Q: A lone tryptophan sits on a helix of the target, a DUF3253 domain-containing protein from Acetobacteraceae. What suits the surface around it?

The target is: MSEPAIRDAILAQARACGPEKSFTPEDVARALTSENWQSLLARIRREATVLAREGQIDVLRKGKPVDLDVEVRGVIRLRARA

The starting minibinder, of 68 residues, is: MSYFEEFMENFEGLLGQSPATIFATVLATMQQMAEDVKTPEEMREVERDGRRAYREVLREKARREAAQ

Structure prediction before any mutation:
């Protein structure tokens, strides 16, 4: 599983959900594989941060965009940027 | 937003998954929540709300399968 493939999966999920719905790293992981999807979660979180820094998605904590200059901890959701 | 509400944001997406996948997703979410919990009381709340969310998803999944 490559980083470009992970980024593509995040963006595909974002397109499917639209800018009004959020989704999770788990949603992306399950779309990429049916087994051991939990092992992808850390990589998905890192690539989501990259995409958010590039302005393509939002990374959310408790409904609010996170500070992308620090390590993202806890539960996050992802959302297409309108 | 309560922990229960946070678990339930993915309710419809989980209904199509196996019970094992639903359980694993709830556990992964609890582990992520634990990173921000400050007190034992909050952790108990996470665990309670996670168990409740798991039961609700399985109950609705069973209900839909029985109706099919």
């Amino acid at each position: 599983m490559s980083e470009p493939a992970i980024r593509d999966a995040i963006l595909a999920q974002a397109r499917a959900c639209g800018p009004e719905k959020s989704f999770t790293p788990e949603d992306v992981a399950r779309a990429l594989t049916s087994e051991n999807w939990q092992s992808l979660l850390a990589r998905i979180r890192r690539e989501a941060t990259v995409l958010a820094r590039e302005g393509q998605i939002d990374v959310l904590r408790k409904g609010k965009p996170v500070d992308l200059d620090v390590e993202v901890r806890g539960v996050i959701r992802l959302r297409a940027r309108a | 937003m309560s922990y229960f509400e946070e678990f339930m944001e993915n309710f419809e997406g989980l209904l199509g998954q196996s019970p094992a996948t639903i359980f694993a997703t709830v556990l992964a979410t609890m582990q992520q929540m634990a990173e921000d919990v400050k007190t034992p009381e909050e952790m108990r709340e996470v665990e309670r709300d996670g168990r409740r969310a798991y039961r609700e998803v399985l109950r609705e999944k069973a209900r839909r399968e029985a109706a099919q």

A: A ranked series of binder variants offers clues, each compared with the running best. All structures and binding outcomes here are computed, with no measured affinities behind them.

Q: How does the first trial, Thr21Gln, fare?

A: It underperforms the start in silico. The substitution puts a longer polar side chain on binder helix 2, but neither design docks reliably, so contacts offer no explanation.

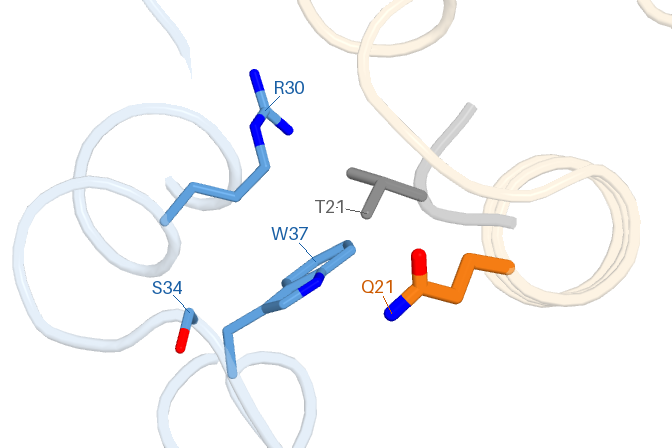
Thr21Gln near target Arg30, Ser34 and Trp37, with the old side chain gray, the new one orange and target residues blue. In every panel, a dashed line is a polar contact in that particular model; the text follows the consensus of the predictions, so the two can differ.

Q: What about Glu35Trp + Asp36His?

A: The pair is predicted to bind worse. Two acids on helix 2 become rings, and the binder's placement stays uncertain.

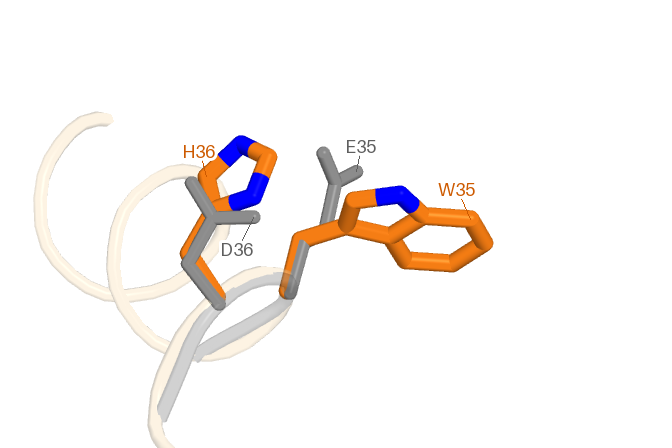
Glu35Trp + Asp36His, with the old binder laid onto the new pose and no target residue close enough to draw.

Q: And Thr21Tyr?

A: It is computed to be unfavorable, again without a dependable pose. Both replacements are larger than threonine, so room here may be limited.

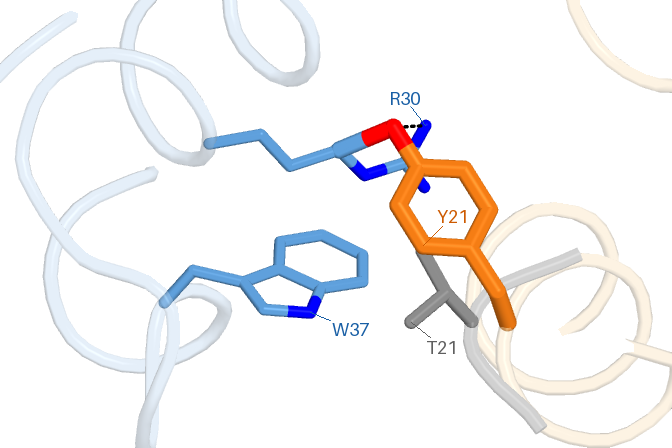
Thr21Tyr with target Arg30 and Trp37.

Q: What does Glu35Val do?

A: The modelled interaction gets weaker, so the start remains the running best. Valine removes a charge and suits helices less well, but no trustworthy contacts show whether either matters.

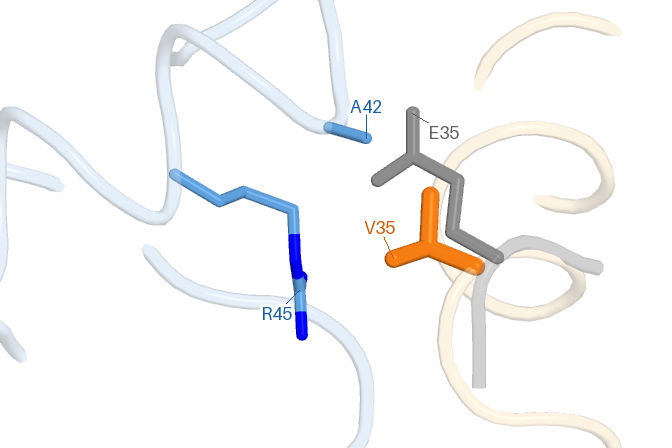
Glu35Val with target Ala42 and Arg45, the old binder laid onto the new pose.

Q: How about Leu14Ala + Thr29Leu?

A: This variant is predicted to bind better and becomes the running best. A defined pose appears, with Ala14 on helix 1 grazing target Arg30 and Leu29 on helix 2 resting against target Val75. Leucine plausibly suits that hydrophobic loop residue better than polar threonine, though either substitution could be responsible.

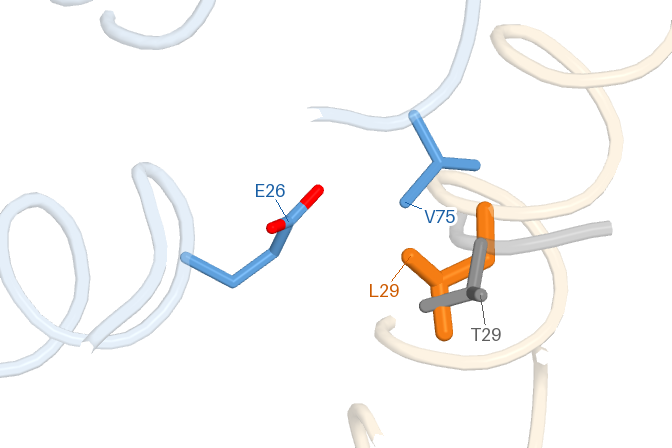
Thr29Leu with target Glu26 and Val75.

Q: What happens with Glu9Asp?

A: It underperforms in silico. Binder Glu9 lies along target Arg77 and makes a backbone hydrogen bond to it, whereas the variant has no clear placement. Aspartate keeps the charge but is one carbon shorter, suggesting that reach matters.

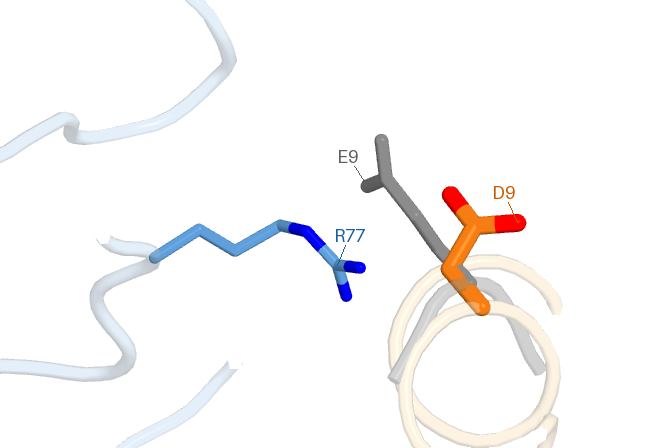
Glu9Asp with target Arg77.

Q: And Gln17Ser?

A: Predicted binding is about level, and Gln17 stays. This binder loop residue leans on target Arg30, which serine only brushes, so that packing seems to contribute little.

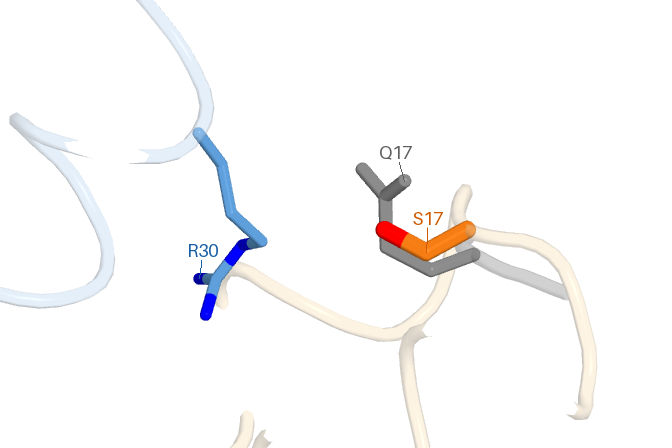
Gln17Ser with target Arg30.

Q: What comes of Glu9Asp + Gln32Tyr?

A: The modelled interaction gets much weaker, and the pose becomes unreliable. Binder Gln32 hydrogen-bonds to target Glu26 and Arg45 while nestling against Gly74 and Val75. The drop exceeds that for Glu9Asp alone, suggesting that a bulky ring fits this polar network poorly.

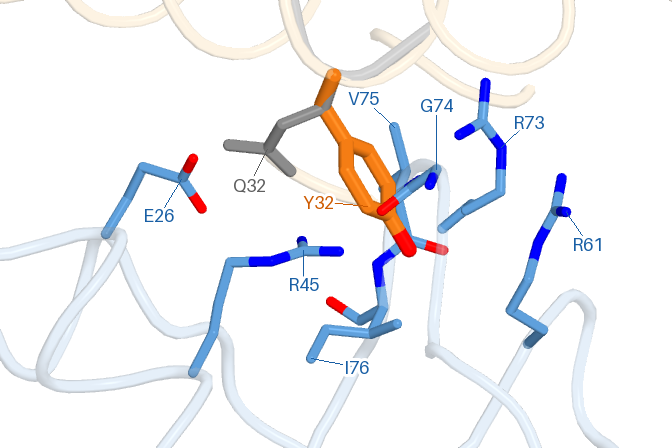
Gln32Tyr laid onto the earlier pose, among target residues including Glu26, Arg45, Gly74 and Val75.

Q: How does Met33Trp + Glu35Gln compare?

A: It is predicted to bind far worse, with no settled docking. Binder Met33 covers target Val75, and Glu35 makes hydrogen bonds with target Arg73 and the Gly74 backbone. Tryptophan may crowd this loop, or glutamine may accept a hydrogen bond less well; the effects cannot be separated.

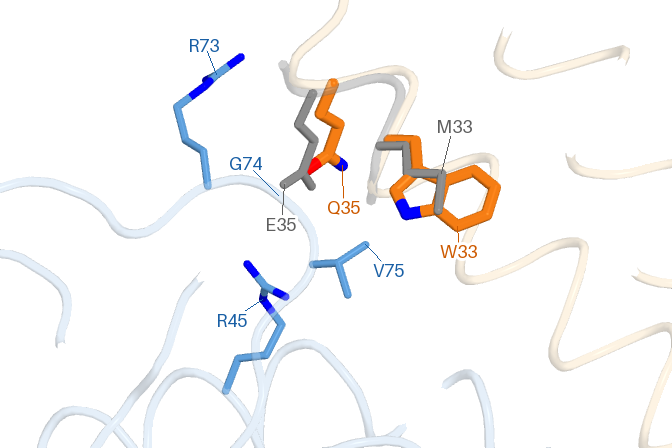
Met33Trp + Glu35Gln laid onto the earlier pose, with target Arg45, Arg73, Gly74 and Val75.

Q: What about Asn10Val?

A: That is computed to be highly unfavorable. Asn10, on binder helix 1, touches target Thr24 and hydrogen-bonds to Arg77. Valine's side chain cannot form that bond, which may be why the pose loses definition.

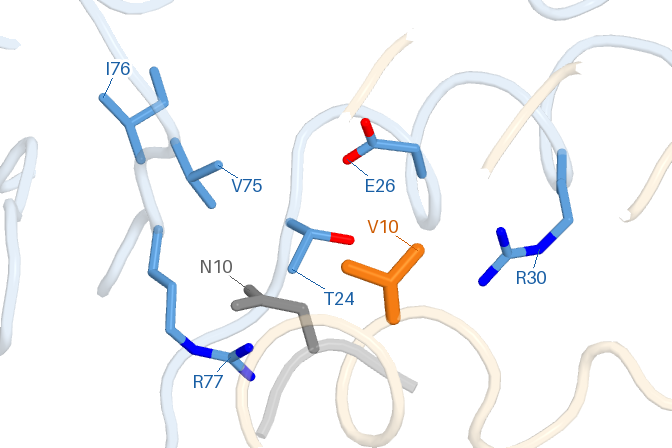
Asn10Val among target residues including Thr24, Glu26 and Arg77.

Q: And Ala24Met?

A: The modelled interaction is essentially unchanged, so alanine stays. On helix 2, Ala24 meets target Trp37; methionine keeps that contact and also reaches Gln38, without evident benefit.

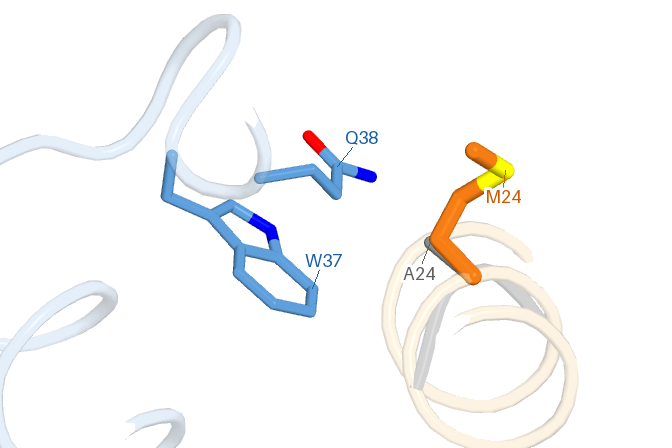
Ala24Met with target Trp37 and Gln38.

Q: Where does Glu12Tyr + Ala24Val land?

A: It underperforms heavily in silico and cannot be placed reliably. Beforehand, binder Glu12 only skims target Lys21, while Ala24 sits against Trp37. Since methionine is tolerated at 24, size alone is an unlikely cause; valine's branching or the new tyrosine could be responsible.

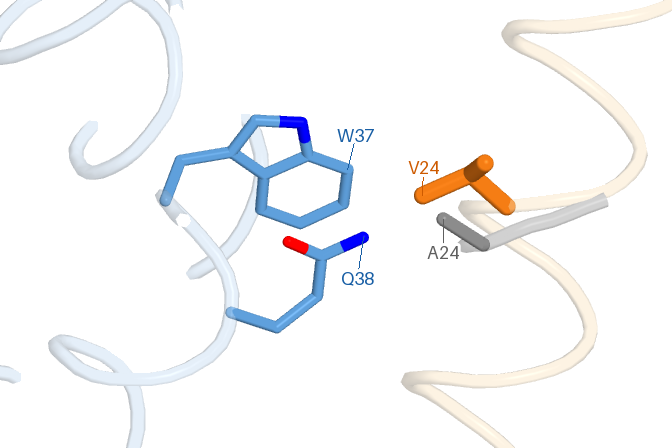
Ala24Val with target Trp37 and Gln38.

Q: What does Phe11Leu do?

A: It is predicted to bind far better and is carried forward. Neither residue at this helix 1 position keeps a steady hold on the target. Elsewhere, binder Glu6 gains a salt bridge to target Lys62, and binder Thr25 settles against target Glu26. Perhaps the smaller side chain lets the binder's helices sit differently.

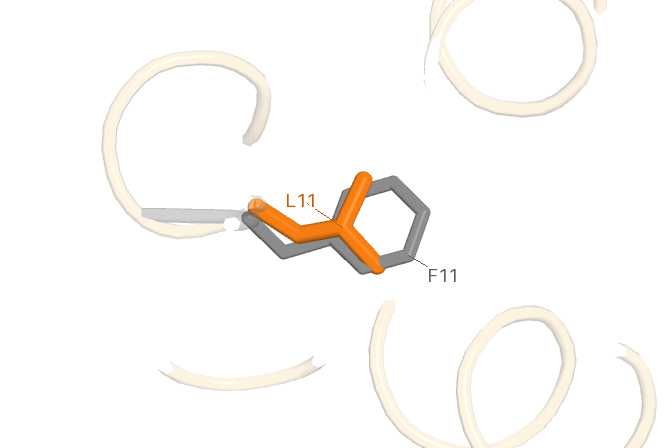
Phe11Leu, with no target residue close enough to draw.

Q: How about Asn10Tyr?

A: The modelled interaction weakens sharply, leaving the pose in doubt. Tyrosine can hydrogen-bond, yet fares poorly as valine does, so the spot by target Thr24 and Arg77 seems to need a side chain both small and polar.

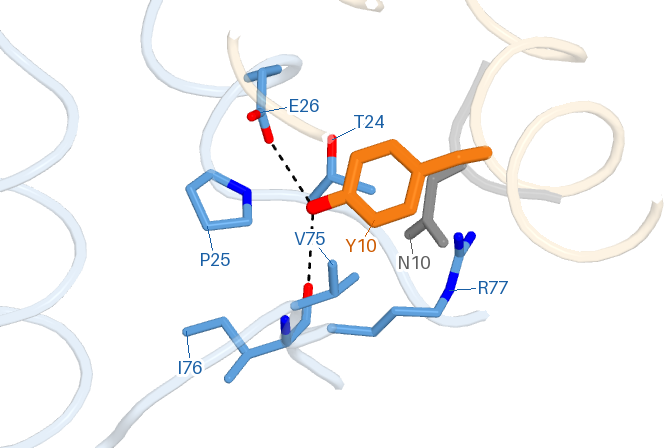
Asn10Tyr among target residues including Thr24, Pro25 and Arg77.

Q: And Glu9Gly + Ala24Tyr?

A: Together they are computed to be unfavorable. Gly9 keeps the backbone hydrogen bond to target Arg77 but loses the packing and salt bridge that glutamate makes in the running best. Tyr24 still contacts target Trp37, so position 9 is the likelier cause, though it is not isolated.

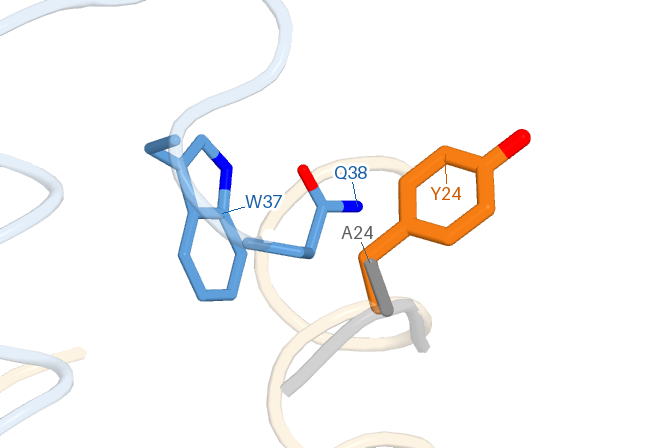
Ala24Tyr with target Trp37 and Gln38.

Q: What happens with Asn10Trp + Gly13Tyr?

A: Predicted binding is much worse, and no clear pose remains. The variant gives up Asn10, the partner of target Thr24 and Arg77, and Gly13, whose backbone hydrogen-bonds to target Arg30. Either large ring could hold helix 1 away from the target.

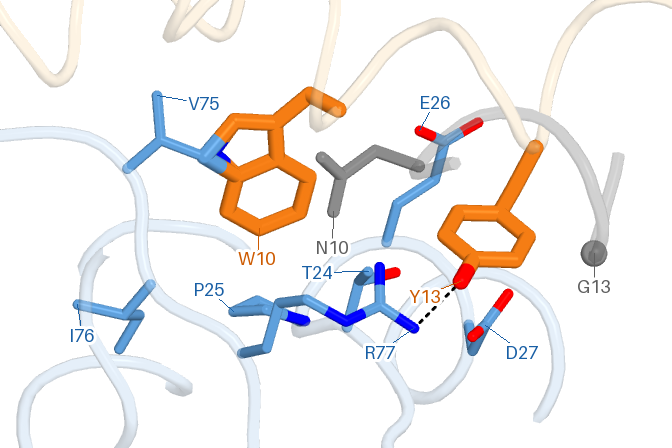
Asn10Trp + Gly13Tyr among target residues including Thr24, Asp27 and Arg77.

Q: How does Ala28Val + Val57Met fare?

A: It outperforms the running best in silico and replaces it. Binder Ala28 scarcely reaches target Glu26 and Leu41, whereas valine presses against both and against Trp37, although binder Ala24 loses its contact with that tryptophan. Position 57, on helix 3, makes no lasting target contact either way. Filling the hollow beside Trp37 probably helps, but Met57 may contribute indirectly.

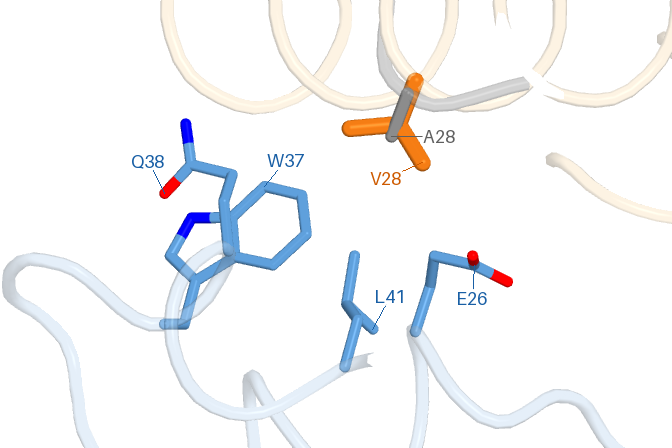
Ala28Val with target Glu26, Trp37, Gln38 and Leu41.

Q: What about Glu9Asp + Gln17Asp?

A: The pair is predicted to bind worse. Asp17 trades packing for a salt bridge with target Arg30, but binder Gly13 loses its backbone bond to that arginine. Asp9 keeps its backbone bond to target Arg77 and loses the packing. Glu9Asp is also unfavorable alone, so Asp17's own effect is unclear.

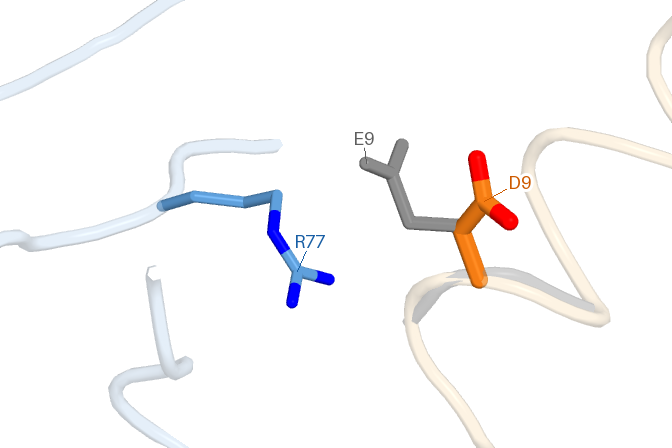
Glu9Asp with target Arg77.

Q: Which design ranks highest overall?

A: The one carrying Phe11Leu + Leu14Ala + Ala28Val + Thr29Leu + Val57Met. It is predicted to bind far better than the start, with a confidently modelled interface.

Its sequence is: MSYFEEFMENLEGALGQSPATIFATVLVLMQQMAEDVKTPEEMREVERDGRRAYREMLREKARREAAQ

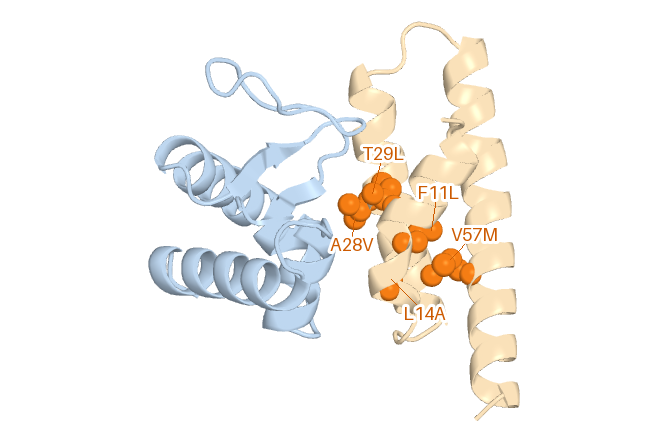
The final complex, target pale blue and binder pale orange, with side chains that differ from the start as orange spheres.

Q: What does this target want from a binder?

A: The predictions favor medium-sized hydrophobic side chains on helix 2: Val28 against target Trp37 and Leu41, and Leu29 and Met33 over target Val75. Polar residues surround them, with Thr21 touching target Trp37, and Thr25, Gln32 and Glu35 hydrogen-bonding to target Arg30, Glu26 and the Gly74 backbone, respectively. Acids at binder positions 6 and 36 pair with target Lys62 and Arg61.

On helix 1, they favor the long Glu9 and compact, polar Asn10 at target Arg77, Gly13 beside target Arg30, and leucine over phenylalanine at 11. Binder positions 17 and 24 tolerate some change. The predictions argue against shortening Glu9, replacing Asn10 or Glu35, or enlarging Thr21, and, from paired substitutions only, against aromatic rings at 13, 32 and 33.